# Side-chain swaps in a minibinder for a halobacterial oxidase family protein

The surface covered by this binder was mostly loops, bordered by short stretches of strand and helix, with aromatic rings lying among polar and charged side chains. It belonged to a pyridoxamine 5'-phosphate oxidase family protein from Halobacteria, and the binder was a helical miniprotein of 93 residues.

Target sequence: MDEWTPSKDADAINGTKSRKDIEGADDTLGAIFPTKPGGIEFLRENNAWGFVNLNREPEFVLIYVSGSTKAVRYFARVQDIVPADVATLTRPAESYPQYDPSKSVVVFEPGTLQELTPEIQYREKTPYSLRYTTLGNVRDATGTDDLF

Starting binder sequence: FKKLTIDEFAKLVESGSGDKELIVKNLVAYAKDQNIELFSELVDAIKEKLGKTDERLDKLFDKVHDAPPGPSTDPDEYYKEIKEIGKELADIV

Folding the sequences together gives this model.
Amino acid sequence: MDEWTPSKDADAINGTKSRKDIEGADDTLGAIFPTKPGGIEFLRENNAWGFVNLNREPEFVLIYVSGSTKAVRYFARVQDIVPADVATLTRPAESYPQYDPSKSVVVFEPGTLQELTPEIQYREKTPYSLRYTTLGNVRDATGTDDLF
Amino acid sequence: FKKLTIDEFAKLVESGSGDKELIVKNLVAYAKDQNIELFSELVDAIKEKLGKTDERLDKLFDKVHDAPPGPSTDPDEYYKEIKEIGKELADIV
């Protein structure tokens, strides 16, 4: 499916993905975004993540979920990185509390937002914010300390 | 106030110059800009510049043991927590 239509009733999460089955070169760049569990609704509804500043161009995204999960739980491939003021979201971008027109939204390729199996559990390092990693690290990690 | 780069901020913290208010203001400003990437790099830079033998720093950053709120949530309480962390960091250095 080449398009995704945001909706508050939608669920962009498309099943599970075994970490060993993720295709791509070991040095493929990815971004890790942390969130409290409530942020998962944004993922589900929008097949995207925002409002972020990036200084590199990741090809995939990981989502670390705090609270009782404490793990990198979701993976998606990046379709595009667009300015926040032109992003297509379930609500006008300006209505989100964290909206910032100087920031970006990372739009995922449809059908690629999936739960990792196994997920990458917290050890000693909590991502306070964005971290970068590689696909080889994702395949091989035994915990968050192996990612960043 | 002057908004510092990561390297400038790390040098300010490492120097122990006593400009504690500038440290707090920069840490909060980085968090408010939702410059998630920059904030994480800043924390790592502080730990590297100050040496990792100081358990007070580890305990301080362990207080940020929950992730920031997602995009649909008002981040004001999170920013208040970052401000308190900045004040404690300034007292350590």

Every structure and effect described here was computed by a prediction model, not measured. Each mutant was made from the best design so far and compared with it.

## Proline in place of Gln34

Introducing proline in place of Gln34 was predicted to raise binding. This loop glutamine had only brushed the target around Asn53, and proline also just grazed that residue. Elsewhere, binder Ser40 gained contacts with target Tyr128 and Ser129, while binder Asp66 lost its salt bridge to target Lys36. Proline restricts the backbone, so it may have helped by shaping the loop. The swap was kept.

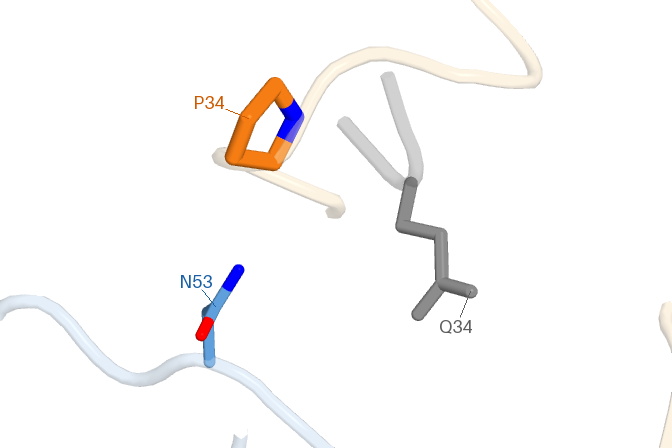
Proline in place of Gln34 near target Asn53, with the old binder laid onto the new pose, the old side chain gray, the new one orange and the target blue. The close-ups each come from a single predicted structure, whose polar contacts are dashed; the text counts only contacts that most of the models share.

## Serine in place of Asn35

Versus the best design so far, the mutant with serine in place of Asn35 was predicted to bind far worse. It could not be placed reliably on the target. The loop asparagine had made only glancing contact with target Asn55, so the contacts did not explain so large a loss.

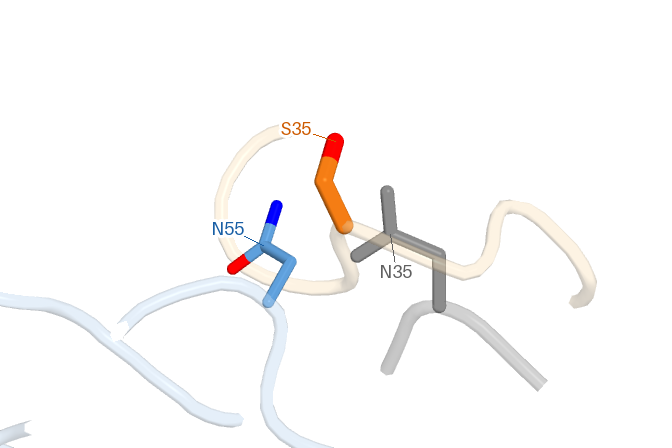
Serine in place of Asn35, beside target Asn55.

## Isoleucine in place of Val64 and asparagine in place of His65

With isoleucine in place of Val64 and asparagine in place of His65, both in helix 4, the binder was expected to bind more strongly. Isoleucine rested against target Tyr128, as valine had. Histidine had hydrogen-bonded to target Tyr64, whereas asparagine, whose amide can both donate and accept, bonded to target Tyr122 and Thr126. This comparison could not divide the credit, and both swaps were carried forward.

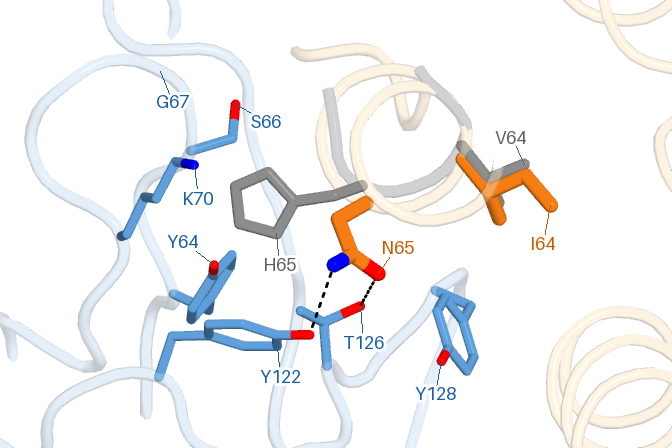
Isoleucine in place of Val64 and asparagine in place of His65, with target Tyr64, Tyr122, Thr126 and Tyr128.

## Phenylalanine in place of Ser40

For the mutant with phenylalanine in place of Ser40, predicted binding deteriorated sharply. From helix 3, serine had hydrogen-bonded to the target backbone at Pro127 and Ser129, and to the Ser129 side chain. Phenylalanine still touched target Tyr128 but made none of those bonds, and binder Ile36 lost its hold on target Ser129 and Leu130. A bulky ring without a hydroxyl probably fitted poorly so near the target backbone.

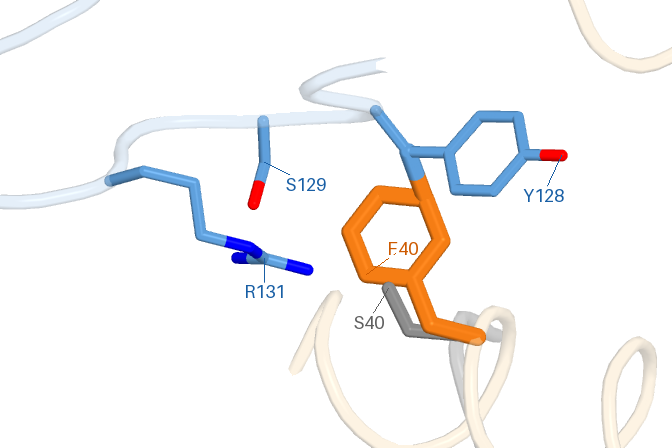
Phenylalanine in place of Ser40 near target Tyr128, Ser129 and Arg131, with the old binder laid onto the new pose.

## Serine in place of Asp44

Serine in place of Asp44 left the computed affinity far lower. One helical turn beyond Ser40, the aspartate had formed a salt bridge with target Arg131. The mutant had no dependable bound structure, plausibly because a short, neutral serine could not replace that pairing of charges.

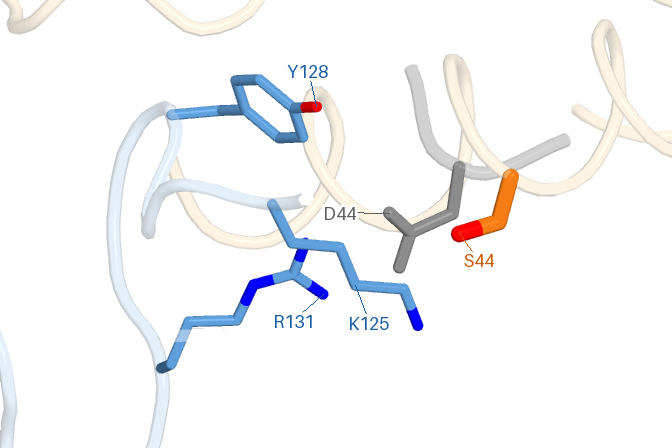
Serine in place of Asp44, laid onto the earlier pose beside target Lys125, Tyr128 and Arg131.

## Leucine in place of Val43 and asparagine in place of Pro71

Introducing leucine in place of Val43 and asparagine in place of Pro71 greatly lowered predicted binding. The valine in helix 3 had leaned on target Tyr128, and the loop proline on target Phe42 and Trp49. With both changed, the binder's position became uncertain, and either swap could have been responsible.

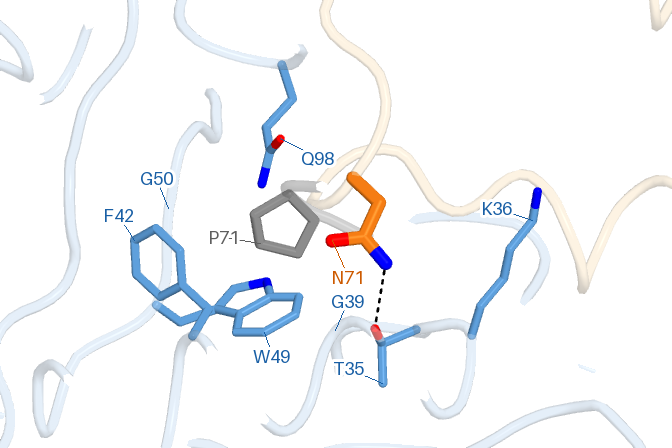
Asparagine in place of Pro71 in the double mutant, with target Phe42, Trp49 and Gln98.

## Phenylalanine in place of Glu37

Compared with the best design so far, the mutant carrying phenylalanine in place of Glu37 was predicted to bind far worse. This helix 3 glutamate had hydrogen-bonded to target Asn55 and lain against target Tyr132. Phenylalanine can pack against a tyrosine but cannot supply that bond, which may be why no convincing complex emerged.

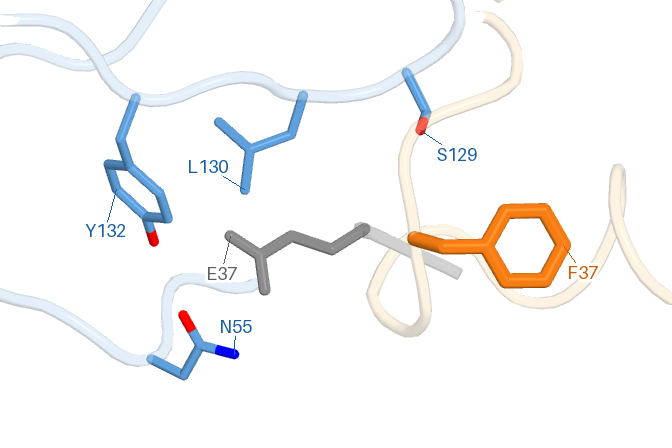
Phenylalanine in place of Glu37, laid onto the earlier pose near target Asn55 and Tyr132.

## Valine in place of Glu37

Given valine in place of Glu37, the binder was expected to bind much less strongly. Its placement was again unreliable. Since a small hydrophobic residue had fared badly too, bulk alone was an unlikely cause. The position seemed to need glutamate's reach and polar tip to engage target Asn55.

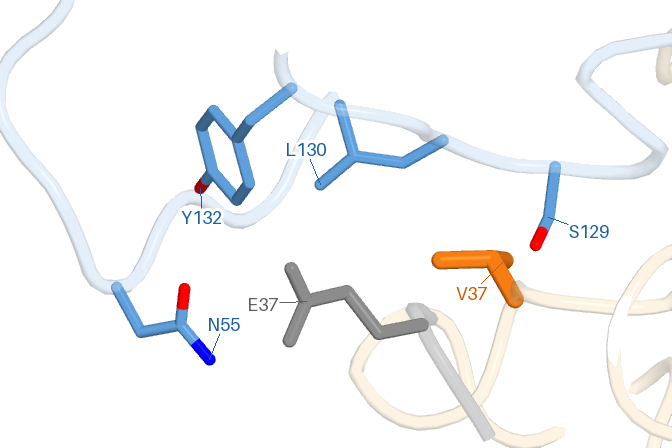
Valine in place of Glu37, laid onto the earlier pose near target Asn55, Leu130 and Tyr132.

## Asparagine in place of Pro71

For the mutant with only asparagine in place of Pro71, modelled binding fell steeply. No trustworthy pose remained, so this swap was damaging even without leucine at position 43. Proline had set its nonpolar ring against target Phe42 and Trp49 while its backbone bonded to that of target Gln98. The polar, more flexible asparagine probably suited neither the aromatic patch nor the loop's shape.

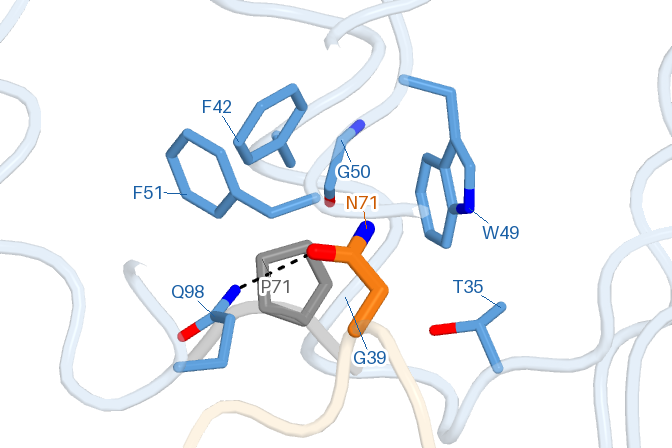
Asparagine in place of Pro71, with target Phe42, Trp49, Phe51 and Gln98.

## Leucine in place of Phe39 and alanine in place of Pro75

Leucine in place of Phe39, together with alanine in place of Pro75, left predicted affinity far lower. The phenylalanine in helix 3 had met target Tyr128, and the proline in helix 5 had met target Pro97. The mutant could not be positioned with confidence. Both swaps trimmed nonpolar surface, but their separate costs remained unknown.

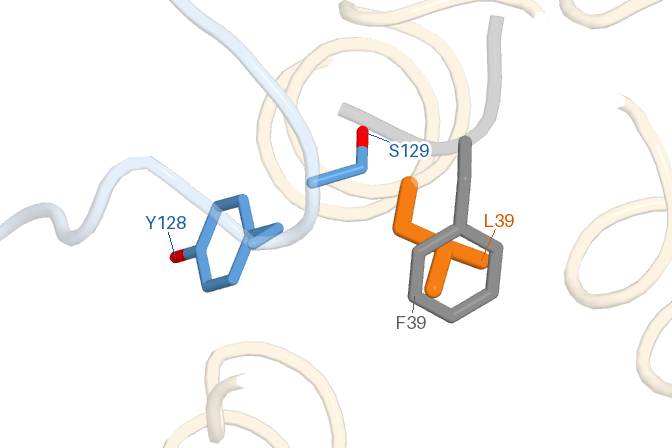
Leucine in place of Phe39, laid onto the earlier pose beside target Tyr128 and Ser129.

## Arginine in place of Pro69

Introducing arginine in place of Pro69 was predicted to lower binding. The loop proline had rested on target Gln98, whereas arginine reached target Pro34 and Tyr128, bonding to the latter's backbone. Binder Pro68 lost its packing against those same residues, and binder Glu81 lost its salt bridge to target Lys36. Arginine appeared to gain its contacts at a neighbour's expense.

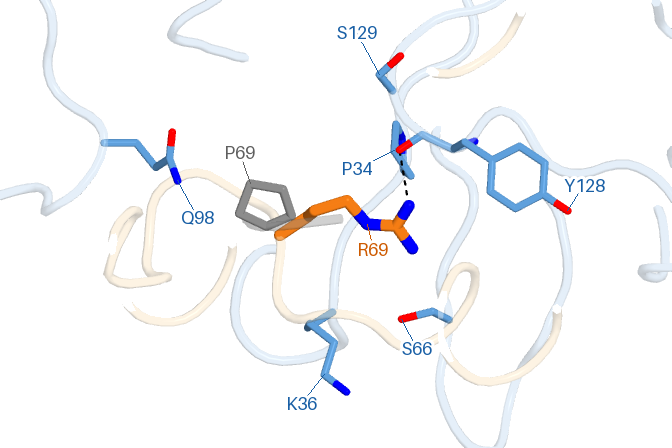
Arginine in place of Pro69, among target Pro34, Lys36, Gln98 and Tyr128.

## Arginine in place of Ile36 and alanine in place of Ser40

Against the best design so far, the mutant with arginine in place of Ile36 and alanine in place of Ser40 was computed to bind far worse. Isoleucine had touched target Leu130, and serine had bonded to target Pro127 and Ser129. No reliable complex was found. The added charge and length, the missing hydroxyl, or both could have unseated helix 3.

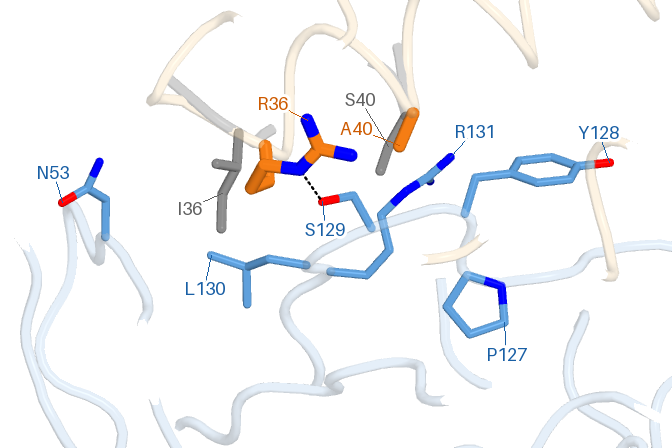
Arginine in place of Ile36 and alanine in place of Ser40, with target Asn53 and Pro127 through Arg131.

## Tyrosine in place of Lys47

With tyrosine in place of Lys47, the binder was predicted to bind much more strongly. The helix 3 lysine had bonded to the backbone of target Glu124. Tyrosine hydrogen-bonded to Glu124 and also lay against target Lys125, while binder Lys52 gained a bond to target Tyr122. The ring likely helped by adding packing surface and removing a positive charge near Lys125. This swap was kept.

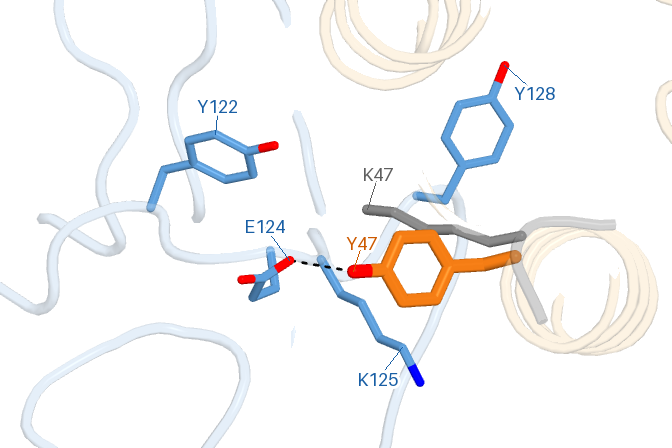
Tyrosine in place of Lys47, with target Tyr122, Glu124 and Lys125.

## Histidine in place of Asn65

For the mutant with histidine in place of Asn65, predicted binding deteriorated greatly. Restoring the starting residue preserved packing against target Tyr122 and Thr126 but removed the hydrogen bonds to them. Because binder Ile64 stayed, this isolated the value of asparagine, whose amide presumably met those hydroxyls at a geometry the histidine ring could not match.

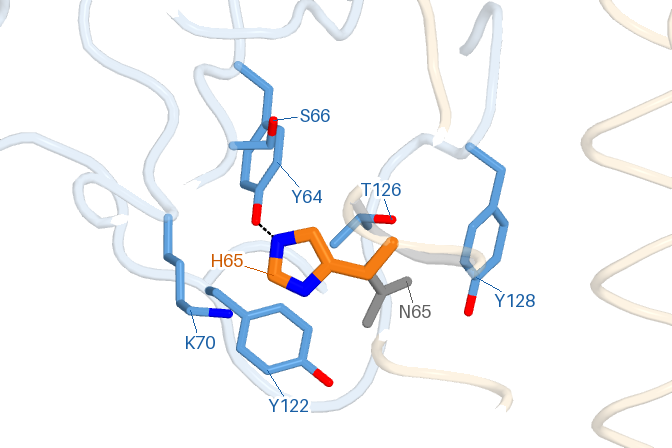
Histidine in place of Asn65, with target Tyr64, Tyr122 and Thr126.

## Glutamine in place of Ile36

Glutamine in place of Ile36 left the modelled affinity higher. At the start of helix 3, it retained isoleucine's contacts with target Ser129 and Leu130, and added hydrogen bonds to the target's Asn53 backbone and Ser129 side chain. Binder Ser40 gave up some bonding to Ser129, while binder Glu48 gained a salt bridge to target Lys125. A neutral amide seemed to suit this partly polar spot, and the swap was kept.

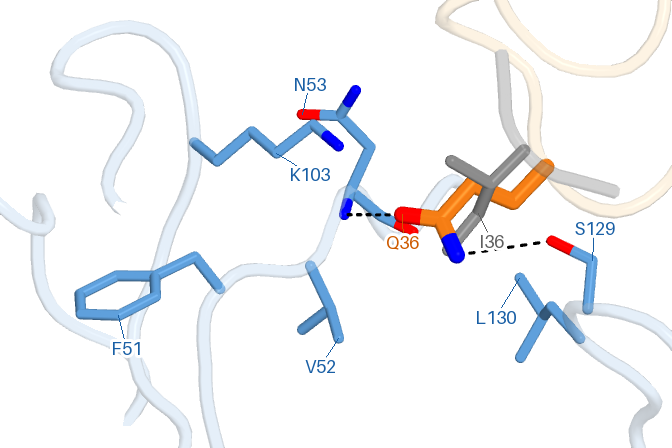
Glutamine in place of Ile36, with target Val52, Asn53, Ser129 and Leu130.

## The resulting design

The best design overall carried Pro34, Gln36, Tyr47, Ile64 and Asn65. It was predicted to bind far better than the starting binder, with a confidently modelled interface.

Final binder sequence: FKKLTIDEFAKLVESGSGDKELIVKNLVAYAKDPNQELFSELVDAIYEKLGKTDERLDKLFDKINDAPPGPSTDPDEYYKEIKEIGKELADIV

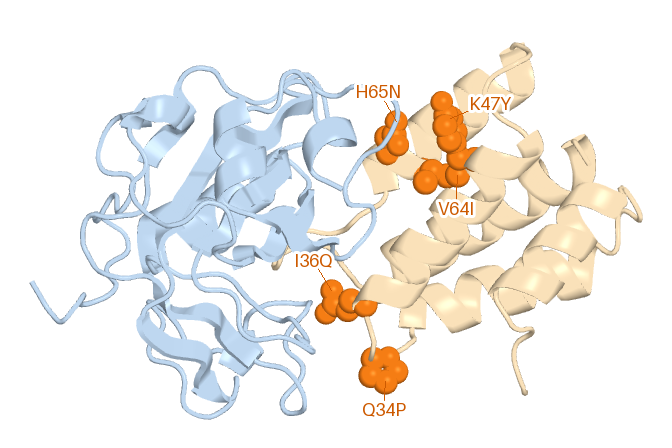
The whole final complex, with the target pale blue, the binder pale orange and side chains that differ from the start as orange spheres.

## What this target wanted from a binder

The predictions favored a helix running along the target from Glu124 to Tyr132. On the binder, that meant glutamine at 36, glutamate at 37 for target Asn55, a small hydroxyl at 40 for the target backbone, an acid at 44 for target Arg131, and tyrosine at 47 against target Lys125. Binder Phe39, Val43 and Ile64 gathered around target Tyr128, though none was tested alone.

Beyond that helix, they favored asparagine at 65 for target Tyr122 and Thr126, and proline at 71 for target Phe42 and Trp49. The binder's loops also did better with proline at 34 and 69 and, for unclear reasons, asparagine at 35.

The predictions argued against hydrophobic residues at 37, a bulky ring at 40, serine at 35 or 44, histidine at 65, arginine at 69 and asparagine at 71. Overall, they favored well-placed polar groups facing the target's polar atoms, with nonpolar packing preserved at its Phe42, Trp49 and Tyr128.